The target was human protein Hikeshi (HIKESHI).

Target sequence: MFGCLVAGRLVQTAAQQVAEDKFVFDLPDYESINHVVVFMLGTIPFPEGMGGSVYFSYPDSNGMPVWQLLGFVTNGKPSAIFKISGLKSGEGSQHPFGAMNIVRTPSVAQIGISVELLDSMAQQTPVGNAAVSSVDSFTQFTQKMLDNFYNFASSFAVSQAQMTPSPSEMFIPANVVLKWYENFQRRLAQNPLFW

Starting minibinder: SDRERLILLAKWAAILLRKALRLARQGNTEEAKELIEKAILYLRLIEKLATTPEEEEIVEQAIEAAQEALQLLEQGKPDEVEEILQEAIELLEELIQ

Here is the predicted structure of the unmutated complex.
Amino acid sequence: MFGCLVAGRLVQTAAQQVAEDKFVFDLPDYESINHVVVFMLGTIPFPEGMGGSVYFSYPDSNGMPVWQLLGFVTNGKPSAIFKISGLKSGEGSQHPFGAMNIVRTPSVAQIGISVELLDSMAQQTPVGNAAVSSVDSFTQFTQKMLDNFYNFASSFAVSQAQMTPSPSEMFIPANVVLKWYENFQRRLAQNPLFW
Amino acid sequence: SDRERLILLAKWAAILLRKALRLARQGNTEEAKELIEKAILYLRLIEKLATTPEEEEIVEQAIEAAQEALQLLEQGKPDEVEEILQEAIELLEELIQ
Repeated sequence: MFGCLVAGRLVQTAAQQVAEDKFVFDLPDYESINHVVVFMLGTIPFPEGMGGSVYFSYPDSNGMPVWQLLGFVTNGKPSAIFKISGLKSGEGSQHPFGAMNIVRTPSVAQIGISVELLDSMAQQTPVGNAAVSSVDSFTQFTQKMLDNFYNFASSFAVSQAQMTPSPSEMFIPANVVLKWYENFQRRLAQNPLFW
Repeated sequence: SDRERLILLAKWAAILLRKALRLARQGNTEEAKELIEKAILYLRLIEKLATTPEEEEIVEQAIEAAQEALQLLEQGKPDEVEEILQEAIELLEELIQ
């Protein structure tokens, strides 16, 4: 359903479902994170009239979660970049995760996604400096993400002489990753919002 | 694949029905009806993707349950919709497995 990406880290695509309408990603070593990308997987949109409220949660000095509303993802904006570097000492927001038991270590934050009515989302106010609206900042973050994906995927490349056929295994030629990377960069340069 | 798309649609329909159940419990009948109507739209898409008689029967039963829940809400009987919405949600969970 959802993906979560931090520059320099592997993309997360397996959100933990903590309620029927609530999904969570863990962010270990969150103090080193400045920006987070949240996006929808697949081709099927949110149900009509619904969207996702996106929260950031970090442990306070007692290890208790503090939740802050970052913003939203919707069918009209299926991905968003959030700045979290200034949020690690702010006041909590009203949030829908308060009744959940969340196992937490002191160095792990979370991204929470709550599927909600658009009318309910319109009444919520994100924390003031979480959203990134600059095209240049978004382009730079996206470039770092693409570099990370290329380097990661390339580390799994297998030479033709080392391939061993298996009924359950599939292989990707290493040049496919490079071609994808170059094509994506070209498309971003032509239209930073093509995604 | 059609199976992967069916699973995604079933997950979204289940989210809508669970939200509708909570809204009905809170007395928010009109919002609950709106979500059930949207869930039925997703169930009709699932019906078009179903490829086995078992999948077809499950989605047909889920549609019938959702339509009955709408009727009960229209009759001003929100307390009676819980069992029917839970049945529809359980049917969707079968499709997801």

All structures and effects on binding described here are a prediction model's best guesses, not measured results.

Introducing L8F in the binder's first helix and L45R in its second left predicted binding as poor as before. Neither the starting design nor this variant, with its added aromatic ring and positive charge, settled into a reliable position on the target, so there were no contacts to compare. Both mutations were dropped.

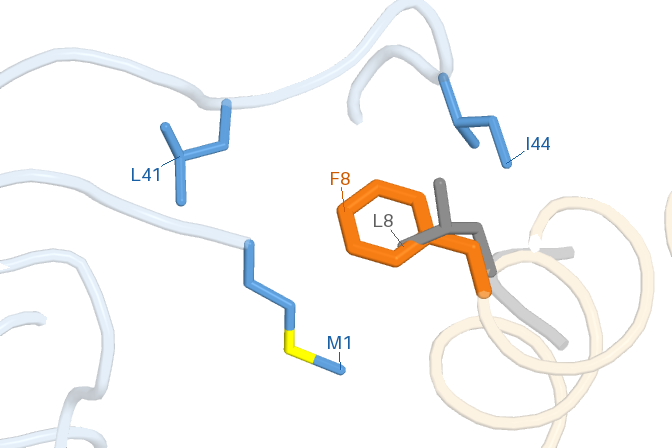
L8F, with the old side chain in gray, the new one in orange and target residues M1, L41 and I44 in blue. The close-ups each come from a single predicted structure, whose polar contacts are dashed; the description keeps to bonds found in a majority of the models.

When L45R was paired with I15L in helix 1, the computed verdict was no change. Moving the branch point of a hydrophobic side chain still left the binder without a convincing placement, and the starting sequence remained the working design.

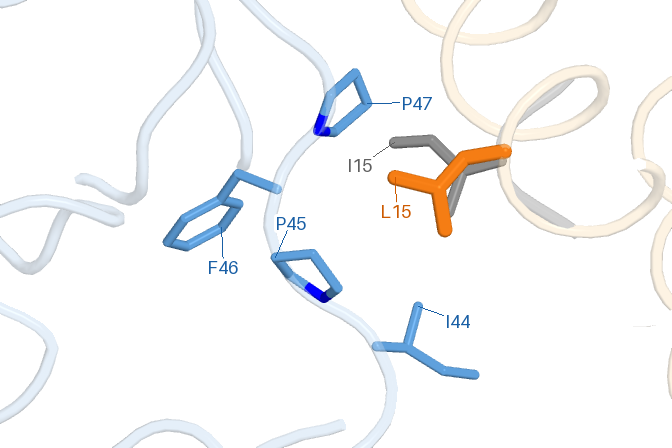
I15L with target I44, P45, F46 and P47, the old binder laid onto the new pose.

With L41K and L45I swapped into helix 2, the design ended up a stronger predicted binder. One leucine became a charged lysine and the other a beta-branched isoleucine, but the complex was still too uncertain for contacts to explain the gain. This became the working design.

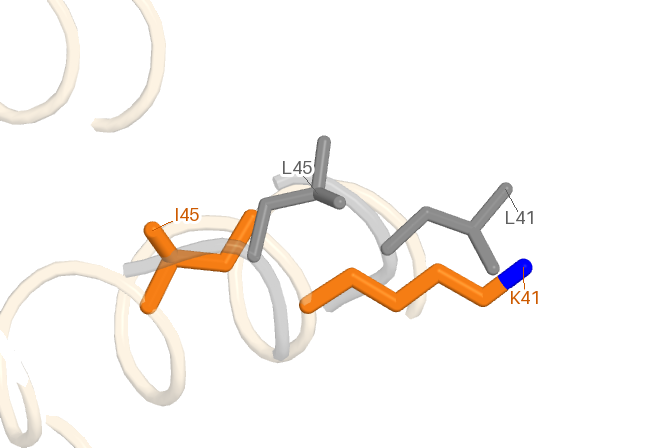
L45I and L41K, with no target residue close enough to draw.

Introducing Q26L in helix 1, with K41L and I45R in helix 2, raised the modelled affinity. The binder now had a defined position on the target, although none of these residues made a steady contact with it. Since position 41 was leucine again, only Q26L and L45R separated this design from the start. R45 had not rescued the first two variants, so the credit could not simply go to arginine. The whole set was carried forward.

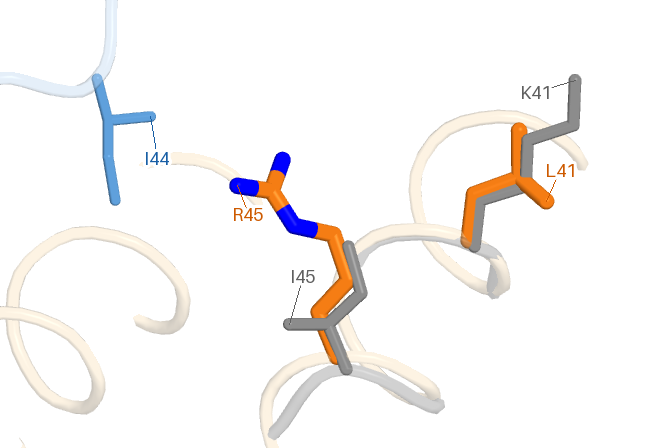
I45R and K41L, shown with target I44.

When L9A and L26Q were introduced in helix 1, the verdict for predicted binding was impairment. Binder L9 had packed against target I44, which the short alanine hardly reached. Elsewhere, binder W12 lost target M40, and binder I15 traded target M50 and V115 for M1, while binder R18 and R22 picked up target E20. Shortening L9 may have loosened the hydrophobic core of the interface, though this step did not isolate it. Neither mutation was kept.

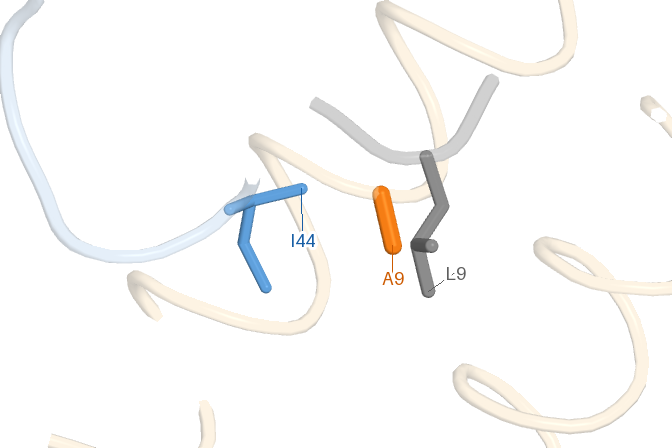
L9A beside target I44.

Swapping in L26Q, along with E31K and E34R in helix 2, gave a design expected to bind about as well as the working design. K31 formed a salt bridge with target D119, where the glutamate had made no lasting contact, while positions 26 and 34 stayed out of the interface. The new charge pair brought no net gain in this combination, and the working design stood.

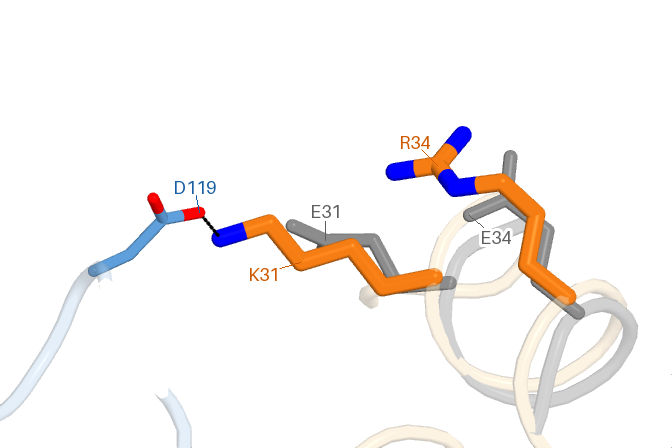
E31K and E34R, shown with target D119.

Introducing R22L and L26Q into helix 1 increased the predicted affinity, and both were kept. Neither position held a steady contact before or after, so the contacts offered no explanation. Because L26Q had already appeared in two steps without a gain, leucine at 22 was the likelier contributor.

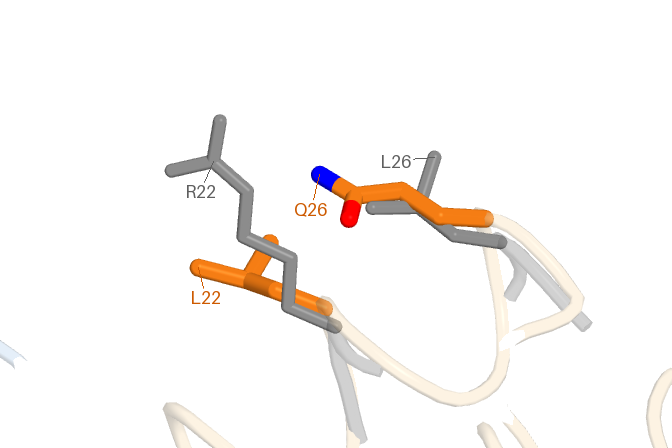
R22L and L26Q, with no target residue near enough to show.

With L22R and L23Y in helix 1, the computed verdict was a large impairment. Unlike the leucine, R22 formed salt bridges with target E20 and D21, but it also sat near the target's positively charged K22. The bulkier Y23 only grazed target L117, as L23 had. Meanwhile, binder I15 and L16 both lost target M50, and binder L35 lost target L117. New contacts from binder I15 to target M1 and binder R18 to target E20 apparently could not make up for that packing. The variant was discarded.

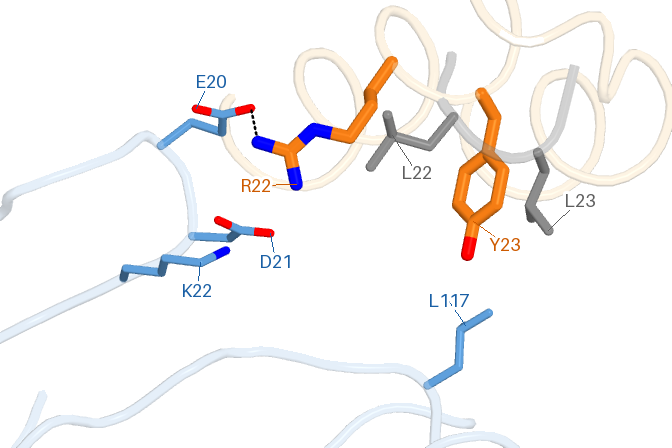
L22R and L23Y with target E20, D21, K22 and L117.

Swapping in L22R and Q26R, both in helix 1, made for a weaker predicted binder. R26, like the glutamine before it, found no steady partner. R22 again paired with target D21 while approaching target K22, so repulsion may have offset the attraction. The working design kept L22 and Q26.

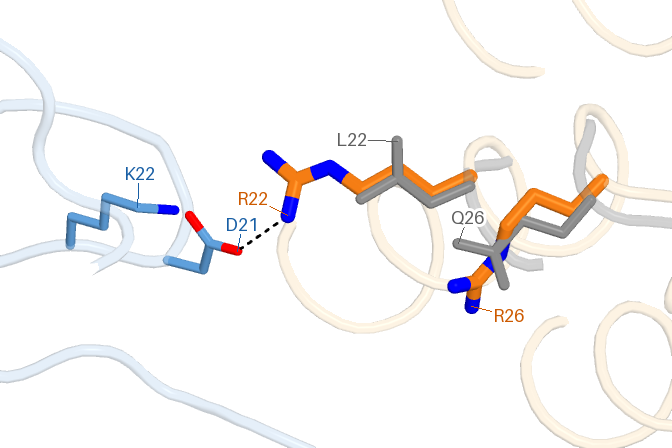
L22R and Q26R with target D21 and K22.

Introducing I15M and L22R into helix 1 sharply lowered the expected affinity. Binder I15 had nestled among target E20, D21, M50 and V115, and after the mutations the binder could no longer be placed reliably at all. The drop was larger than when L22R came with Q26R, suggesting that compact, branched isoleucine suited this spot better than long, flexible methionine. Both mutations were set aside.

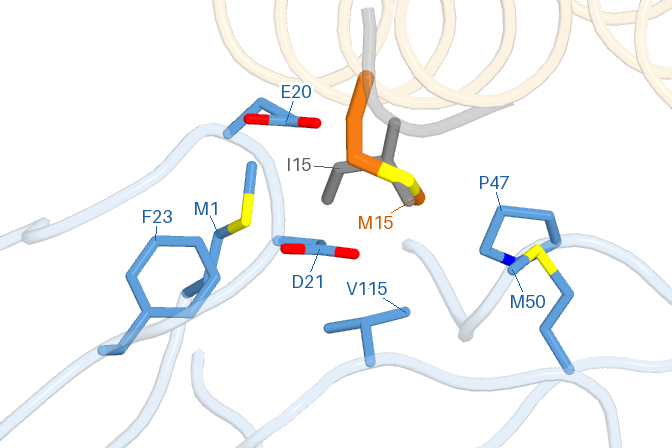
I15M among target residues including E20, D21, M50 and V115.

When L16M accompanied L22R in helix 1, the modelled verdict was a slight impairment. Binder L16 had rested against target P47 and M50. The methionine kept only P47, and neighboring binder I15 lost M50 too. R22 once more lay near target D21 and K22. Either the thinner packing or the arginine could have accounted for the small loss, and the working design was unchanged.

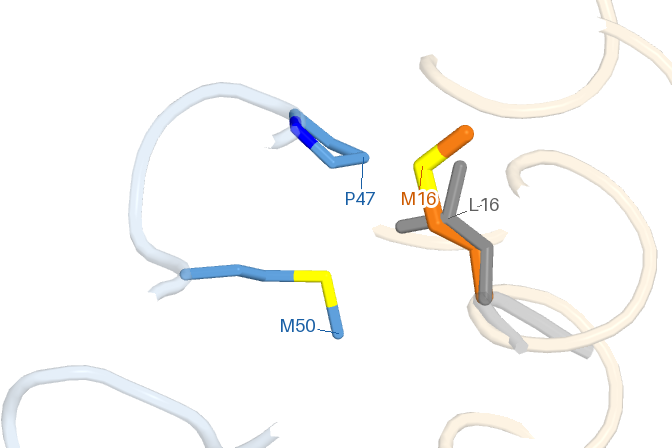
L16M with target P47 and M50.

With L8I in helix 1, E31R in helix 2 and E93K in helix 4 swapped in, the design became a far stronger predicted binder. Binder E93 had sat close to target E20, acid against acid, whereas K93 packed against E20 and formed a salt bridge with it. R31 reached target D119 for another salt bridge. I8 kept the leucine's contact with target I44 but gave up target M1.

Nearby, binder R5 gained target I44 as binder W12 lost it, and binder K11 made a hydrogen bond to target Q17. Turning repulsion into attraction at 93 was a plausible source of the gain, especially as the earlier bridge from K31 had come with no net benefit, but no variant separated these effects. All three mutations entered the working design.

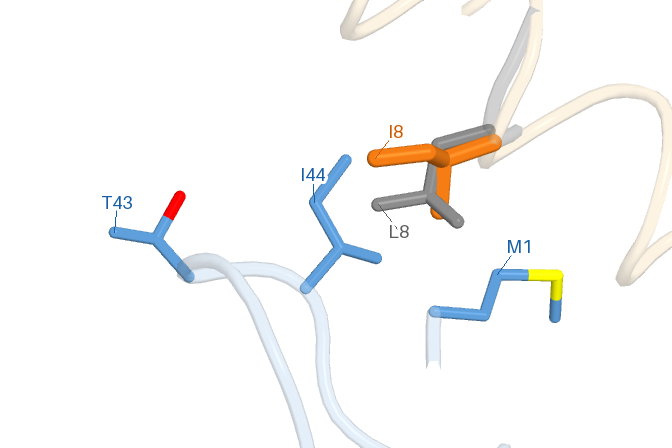
L8I with target M1, T43 and I44.

Introducing I8F alone into helix 1 greatly reduced the predicted affinity. The phenylalanine still touched target I44 and added target G42, while binder W12 regained target I44 and binder L23 met target L117. However, binder R5 lost target I44, binder K11 lost its hydrogen bond to target Q17, and W12 lost target M40. The ring seemed too bulky to fit against this target loop without disturbing its neighbors, and I8 stayed.

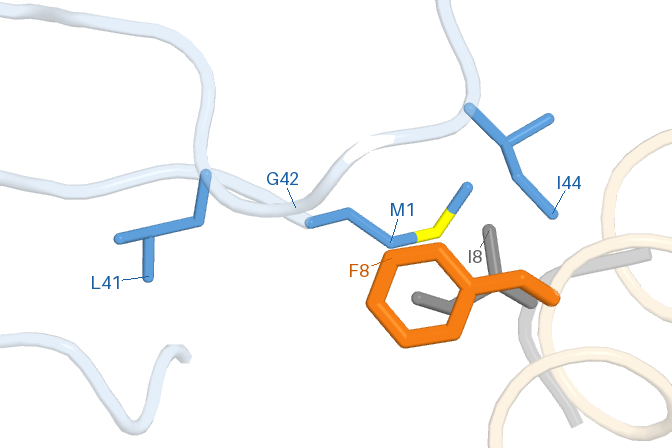
I8F with target M1, L41, G42 and I44.

When L41E was introduced in helix 2, the computed verdict was essentially no change. Neither leucine nor glutamate made a steady target contact there, which probably explained the tolerance. Binder R5 gained a hydrogen bond to target T43, binder K38 lost one to the backbone of target E48, and binder L23 replaced L35 against target L117. The mutation was not adopted.

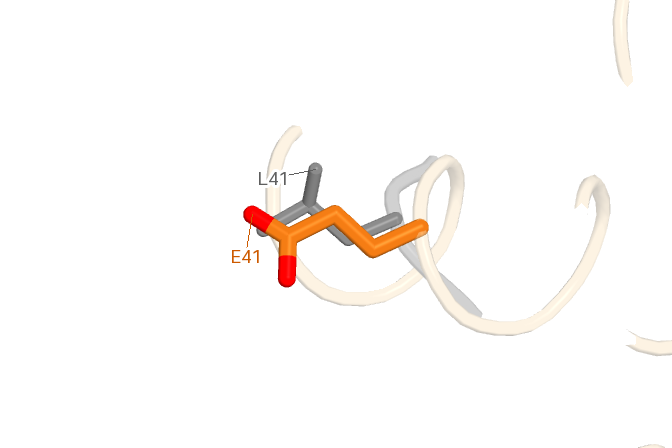
L41E, with no target residue within drawing distance.

Swapping in L22E in helix 1 together with L41E yielded a slightly weaker predicted binder. E41 again stayed clear of the target, but E22 put a negative charge near target D21, where leucine had made no steady contact. Since L41E alone had been roughly neutral, the small loss pointed to L22E, plausibly through repulsion. Neither mutation was kept.

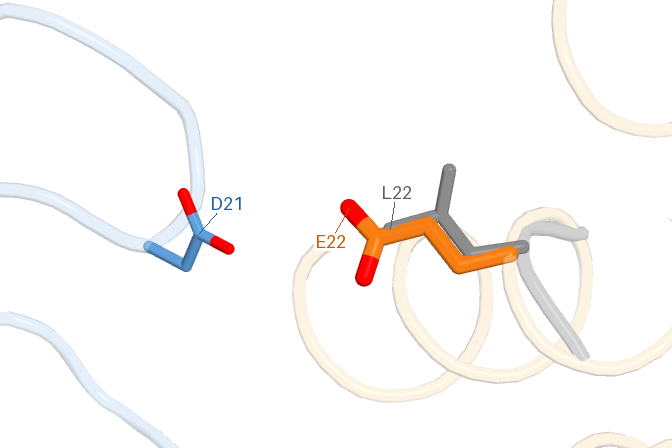
L22E near target D21.

The best design overall was the one produced by L8I, E31R and E93K, which also carried R22L and L45R from earlier steps. It had a confidently modelled interface and was predicted to bind far better than the start.

Final minibinder: SDRERLIILAKWAAILLRKALLLARQGNTERAKELIEKAILYLRRIEKLATTPEEEEIVEQAIEAAQEALQLLEQGKPDEVEEILQEAIELLKELIQ

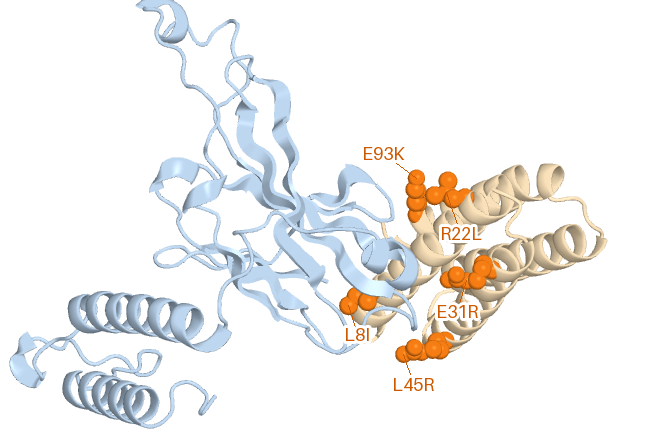
The whole final complex, with the target in pale blue, the binder in pale orange and side chains that differ from the start as orange spheres.

Against Hikeshi, the predictions favored a binder built around a hydrophobic face on helix 1. W12 lay at its center, touching target M1, M40, P45, F46, P47 and V115 and hydrogen bonding to the backbone of P45. Around it, medium-sized branched side chains fared best: binder I8 and L9 on target I44, binder I15 on target M50 and V115, and binder L16 on target P47 and M50. From helix 2, L35 and Y42 extended the packing to target L117 and P47, although they, like W12, were never varied.

At the rim, the predictions favored positive side chains facing the target's acids: binder R18 and K93 at target E20, binder K19 at target D21, and binder R31 at target D119. Binder K11 and K38 added hydrogen bonds. Binder position 22, near both target D21 and K22, did best as an uncharged leucine, while position 41 tolerated glutamate.

The predictions argued against phenylalanine at binder position 8 and, less directly because those changes came in combinations, against alanine at 9, methionine at 15, either charge at 22 and an acid at 93. They also gave no reason to chase a new salt bridge when the packing on target M50 was lost along the way.